User: Here is the target, the archaeal CRISPR-associated endoribonuclease Cas2: MTYVLISYDISDDKKRNRVAGLLKDHGKRVQYSVFECHLDAKMLNDLAVKLEPFTEGNDSIRIYQICEACLKKTILLGRRESTDEAKFYVV

And here is the starting nanobody: EVQLQASGGGLVQPGGSLRLSCAASGITVSRYAMSWYRQAPGKQREVVATIFSGGGLLYQDSVEGRFTISRDMAKNTVYLQMNSLKPEDTAVYFCNALVYDDGRQDYWGQGTQVTVSS

A model of the two together, with the target as the first chain:
Amino acid sequence: MTYVLISYDISDDKKRNRVAGLLKDHGKRVQYSVFECHLDAKMLNDLAVKLEPFTEGNDSIRIYQICEACLKKTILLGRRESTDEAKFYVV
Amino acid sequence: EVQLQASGGGLVQPGGSLRLSCAASGITVSRYAMSWYRQAPGKQREVVATIFSGGGLLYQDSVEGRFTISRDMAKNTVYLQMNSLKPEDTAVYFCNALVYDDGRQDYWGQGTQVTVSS
Repeated sequence: MTYVLISYDISDDKKRNRVAGLLKDHGKRVQYSVFECHLDAKMLNDLAVKLEPFTEGNDSIRIYQICEACLKKTILLGRRESTDEAKFYVV
Repeated sequence: EVQLQASGGGLVQPGGSLRLSCAASGITVSRYAMSWYRQAPGKQREVVATIFSGGGLLYQDSVEGRFTISRDMAKNTVYLQMNSLKPEDTAVYFCNALVYDDGRQDYWGQGTQVTVSS
């Protein structure tokens, strides 16, 4: 299992929503266009294949594989948790 | 009608090098994610390296820095350069093409045996 951070820069709203919907099946949204996923090698390969068609034109997706030790050194600034639920509890 | 022909396997000493080739017909290698898989005796088939249609690369941790996947568009061929080979690299190696259109579709080549003898 590998921890990955997936960041996307997609200008079209419908295309961006489709990418987000796909990523929700694999991980948790931690920022508007950033997901964290915990995947094995096959799942990461399959997901990358699914995501690549969304990178036409100036749109882009970055997938960062993060070692566990490096992940534990993450600094969270602000009051939001690193989960999609924290993002949806903005009241 | 899609055919993937893997070749270049053989017997090599630890620390040696081999280059595997996957010649494709019926598809264009730049339009698919092309992968090398391997299967050691009694083990499940595992993905070793992938070159995505846009040129992005993904390697299994155990081979990163030693193996290089590449492609030649003119020859419609994908390569796996294997350096610093270890006995644990001994396996049958398979070429794969993967696309998601109206569902997942895999194409597999015949395997080529790689044996690294200690």

How does it sit?

Model: It lies against a target helix. With each chain numbered sequentially, framework V47 touches the target's A41. In CDR2, T50 hydrogen-bonds to N45, F52 covers A48 and V49, S53 and G54 hydrogen-bond to E52, and L58 meets L44 and N45. In CDR3, L98 and Y100 rest on V49, while R104 forms a salt bridge with D46 near the like-charged K42. All structures and outcomes here are computed predictions, not measurements.

User: What does L58->Y/Y100->R do?

Model: The binder's L58 lies against the target's L44 and N45, and Y100 against V49 and K50. The variant ranks worse than the start, with no reliable placement. Either change could be responsible.

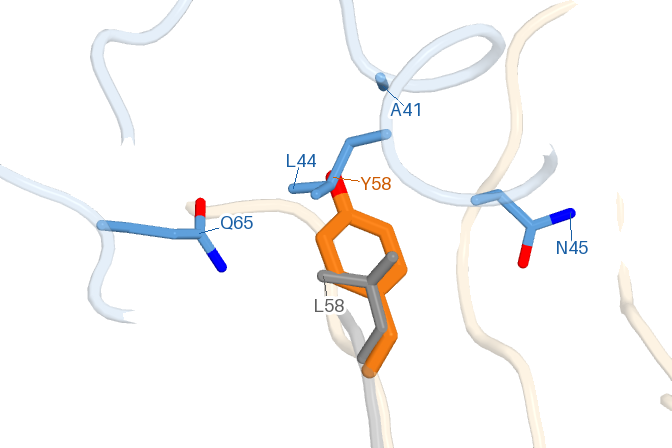
L58->Y beside A41, L44, N45 and Q65, with the old side chain gray, the new one orange and target residues blue. These views use one predicted model apiece and draw its polar contacts as dashes; the text follows the consensus of the predictions, so the two can differ.

User: And S35->N/Y100->F?

Model: S35, in CDR1, only grazes the target's N45, while Y100 covers V49 and K50. The modelled interface deteriorates and the pose becomes uncertain. Phenylalanine keeps the ring without the hydroxyl, but its effect cannot be separated from asparagine's.

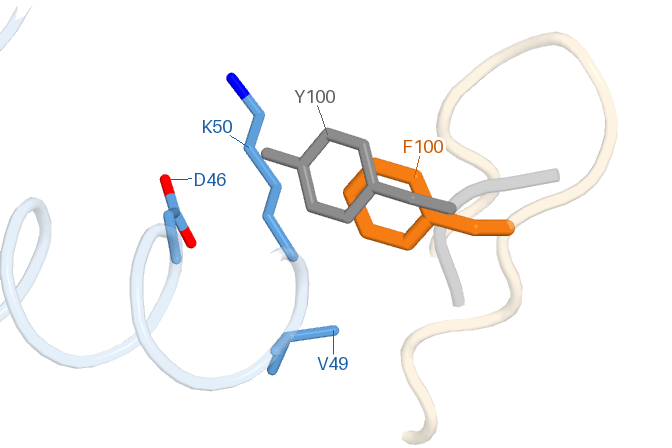
Y100->F laid onto the earlier pose, with target D46, V49 and K50.

User: What about T50->I?

Model: T50 touches and hydrogen-bonds to the target's N45. Isoleucine ranks worse, leaving no dependable pose. It is branched like threonine but has no hydroxyl, so the missing bond is a plausible cause.

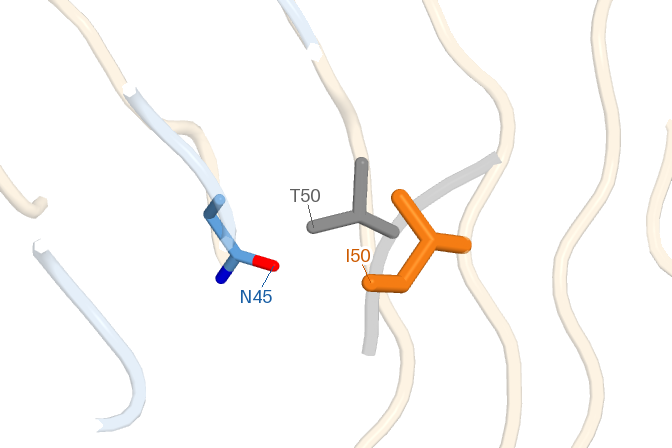
T50->I next to target N45.

User: How does S35->K fare?

Model: This replaces the serine at the edge of the target's N45. The modelled interface deteriorates, and the binder's position is unclear. A long, charged side chain may not fit there.

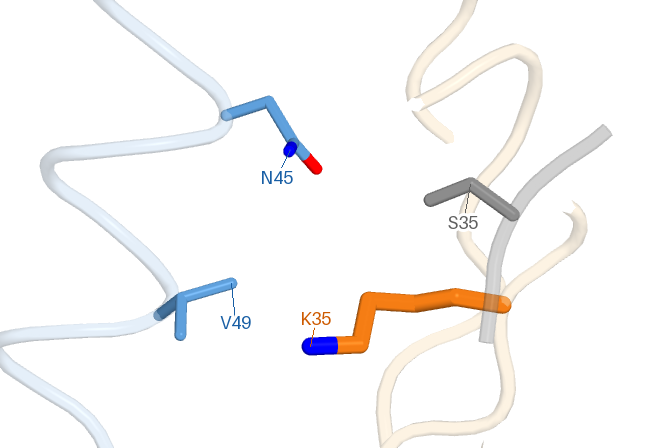
S35->K with target N45 and V49.

User: And Y100->R alone?

Model: It removes the ring lying on the target's V49 and K50. The variant ranks worse and cannot be placed with confidence. Arginine probably covers valine less well, and it would bring positive charge near K50.

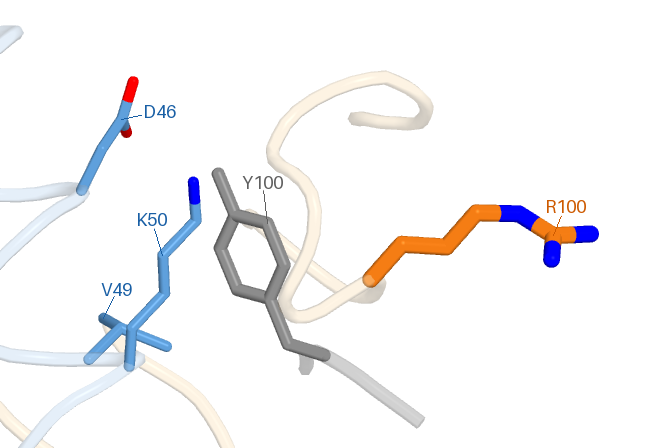
Y100->R with target D46, V49 and K50.

User: What happens with S35->Y?

Model: Here a ring replaces the serine skimming the target's N45. It ranks worse, without a trustworthy pose. Asparagine, lysine and tyrosine are all larger than serine, which suggests limited room.

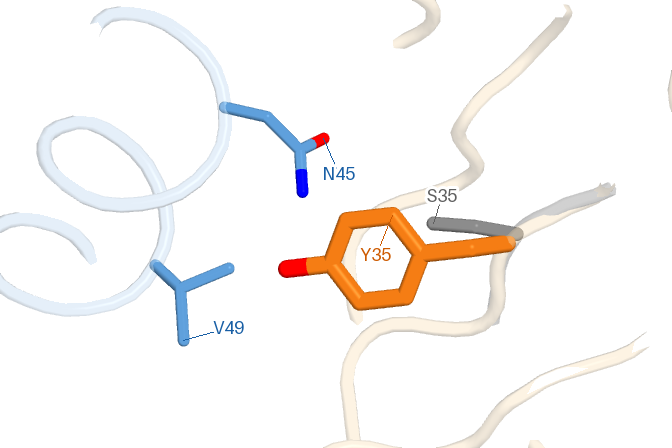
S35->Y laid onto the earlier pose, with target N45 and V49.

User: What about L98->M?

Model: L98, in CDR3, touches the target's V49. The modelled interface improves, and this variant becomes the incumbent. M98 keeps V49 and also reaches D46, probably because its flexible, unbranched chain follows the helix surface more closely.

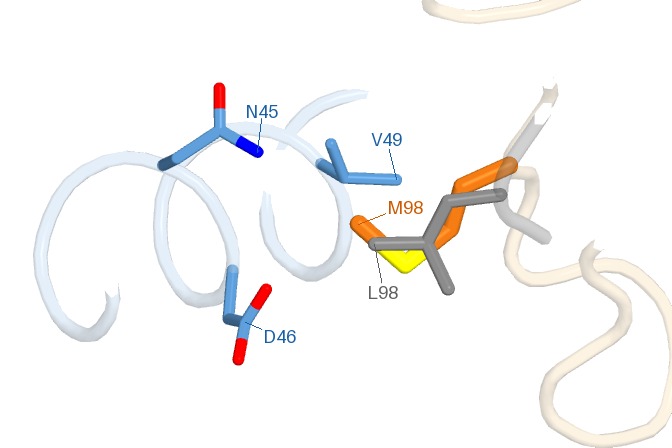
L98->M with target N45, D46 and V49.

User: Now T50->Q, on that incumbent?

Model: T50 supplies the hydrogen bond to the target's N45. The variant ranks far worse, with no convincing pose. Glutamine can hydrogen-bond too, so polarity alone seems insufficient. Together with isoleucine, it suggests the site needs a short polar side chain.

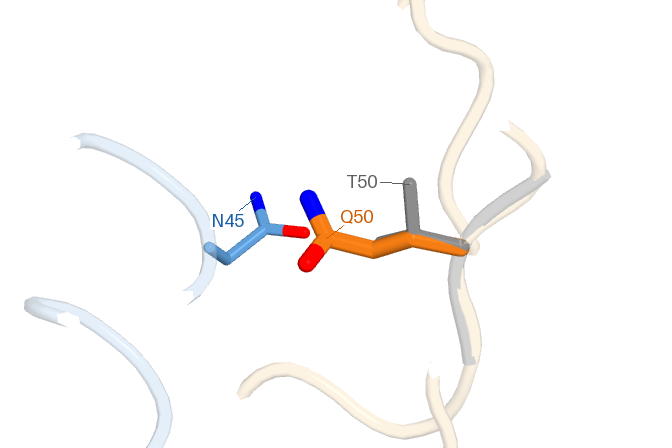
T50->Q laid onto the earlier pose, with target N45.

User: And V99->S/D101->R?

Model: In CDR3, V99 brushes the target's V49, and D101 makes no consistent contact. The pair ranks better and joins M98 in the incumbent. S99 still only brushes V49, while R101 lies against P53 and forms a salt bridge with E56. M98 leaves D46, and R104 no longer sits near K42. Reversing the charge near acidic target residues likely helps, though neither change is tested alone.

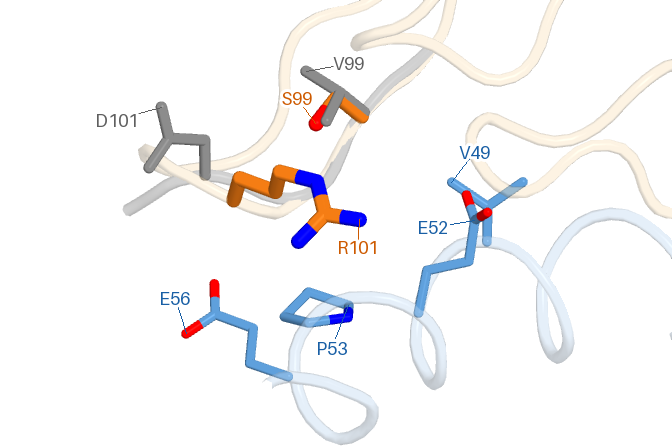
V99->S/D101->R with target V49, E52, P53 and E56.

User: What does L58->I do?

Model: L58 spans the target's L44 and N45. The modelled interface deteriorates. I58 keeps L44 but loses N45, so branching closer to the backbone apparently costs reach.

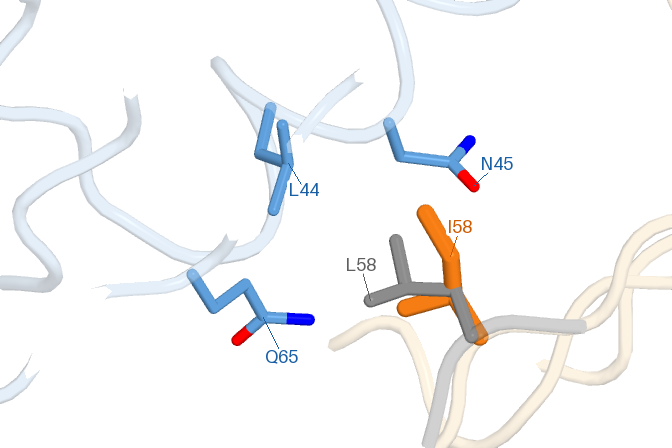
L58->I with target L44, N45 and Q65.

User: How about F52->G/R101->K?

Model: In the incumbent, F52 covers the target's A48, V49 and E52, while R101 engages P53 and E56. The variant ranks far worse and has no reliable pose. Lysine keeps the charge, whereas glycine may leave a gap over the helix, but their effects are not separated.

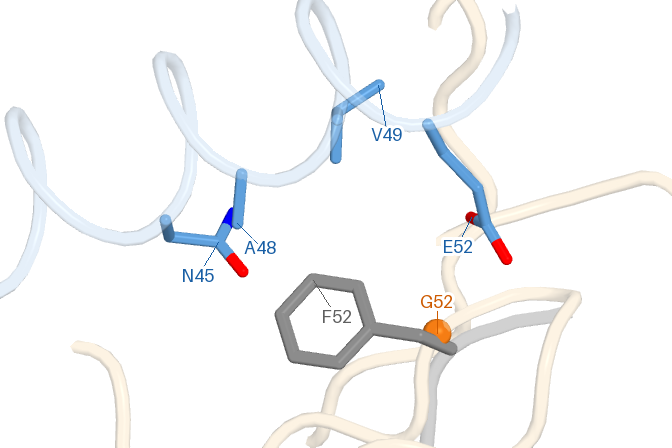
F52->G with target N45, A48, V49 and E52.

User: And S99->D/R101->D?

Model: S99 lightly touches the target's V49, and R101 meets P53 and pairs with E56. The modelled interface deteriorates sharply. Neither aspartate holds a contact, and Y100 comes off V49. The added negative charge is probably repelled by the target's E52 and E56.

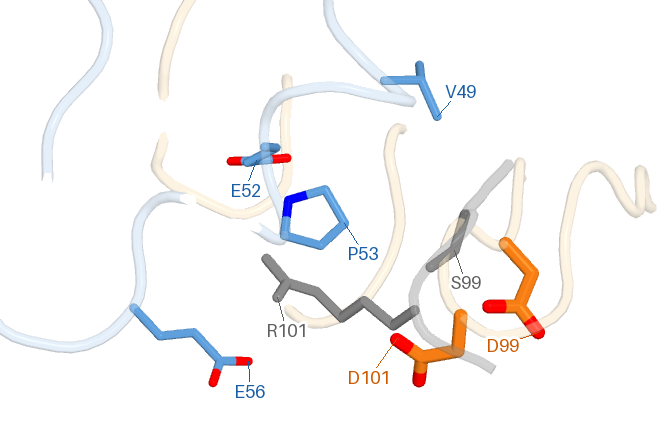
S99->D/R101->D with target V49, E52, P53 and E56.

User: What about F52->K/R101->G?

Model: These replace the ring over the target's A48, V49 and E52 and the arginine at P53 and E56. The result ranks far worse, its placement uncertain. Burying a lysine against nonpolar residues and losing the salt bridge could both contribute.

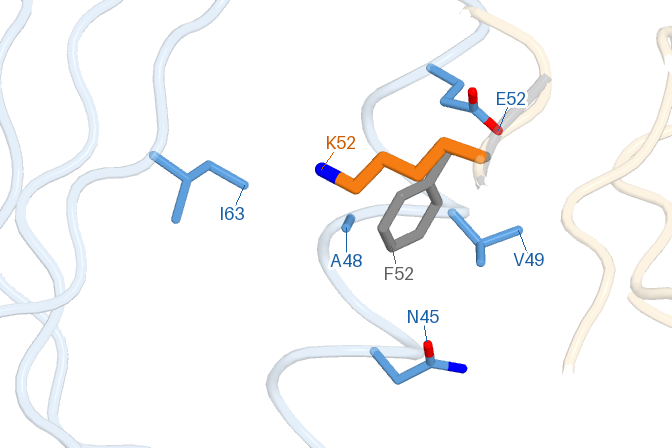
F52->K laid onto the earlier pose, with target N45, A48, V49, E52 and I63.

User: How does G54->F fare?

Model: G54, in CDR2, only skims the target's E52 in the incumbent. Phenylalanine ranks worse. F54 lies against E52 and hydrogen-bonds to it through the backbone, but R101 loses P53. The contacts don't clearly explain the result, though the loop may need glycine's flexibility.

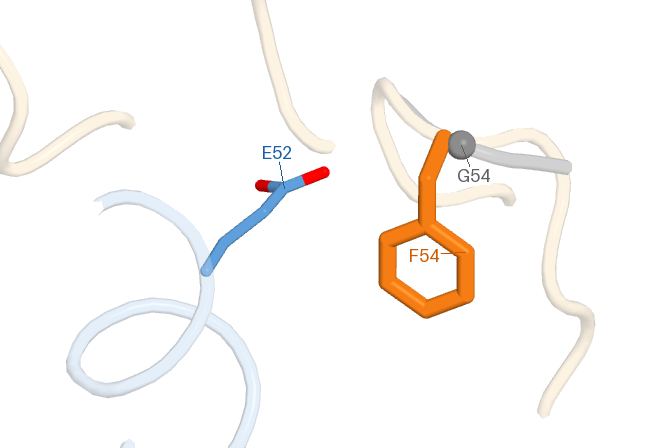
G54->F beside target E52.

User: And A33->F?

Model: A33, in CDR1, touches the target's V49. The modelled interface improves, making this the incumbent. F33 spreads over A48, V49 and E52, and its neighbours adjust. The binder's V47 gains K42, L58 gains A41, and the L57 backbone hydrogen-bonds to Q65. F52 gives up V49, and S53 loses its bonds to E52. The ring probably fills space that alanine leaves open.

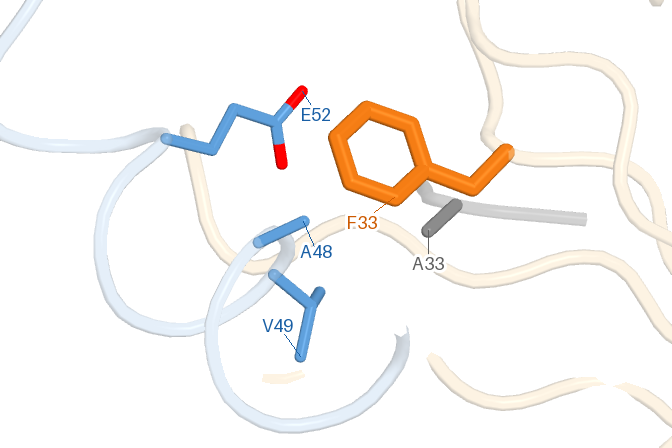
A33->F with target A48, V49 and E52.

User: What does F52->V do now?

Model: F52 by now touches just the target's A48. The variant ranks about the same, so the incumbent stays. V52 makes no lasting contact. S53 and R101 gain hydrogen bonds to E52 while S99 and Y100 lose theirs, and R101 regains P53. F33 seems to have taken over much of F52's role.

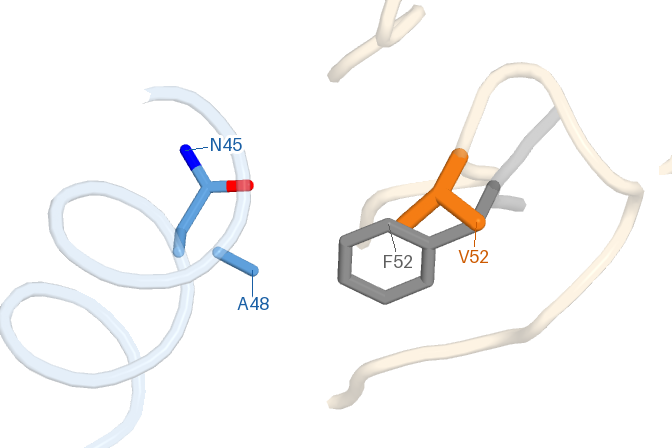
F52->V with target N45 and A48.

User: Which design is best overall?

Model: The one carrying A33->F/L98->M/V99->S/D101->R. It ranks far better than the start, and its predicted interface is moderately confident.

Its sequence is: EVQLQASGGGLVQPGGSLRLSCAASGITVSRYFMSWYRQAPGKQREVVATIFSGGGLLYQDSVEGRFTISRDMAKNTVYLQMNSLKPEDTAVYFCNAMSYRDGRQDYWGQGTQVTVSS

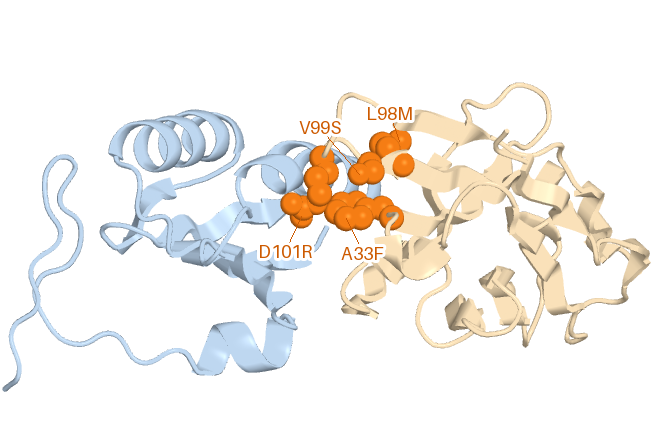
The final complex, with the target pale blue, the binder pale orange and side chains that differ from the start as orange spheres.

User: What does this target want from a binder?

Model: The predictions favor nonpolar cover over the target's A48 and V49, from an aromatic at binder position 33, methionine at 98 and tyrosine at 100. With F33 present, position 52 tolerates the smaller valine. Further along the helix, they favor threonine at 50 to bond with N45, and leucine at 58 to span A41, L44 and N45, alongside V47 on A41 and K42.

At the acidic end, they favor arginine at 101 together with serine at 99. In the final model, R101 forms its salt bridge with E52 and hydrogen-bonds to T55, while S99 and the Y100 backbone also bond to E52.

They disfavor larger residues at 35, isoleucine or glutamine at 50, phenylalanine at 54, isoleucine at 58, arginine at 100, and paired aspartates at 99 and 101.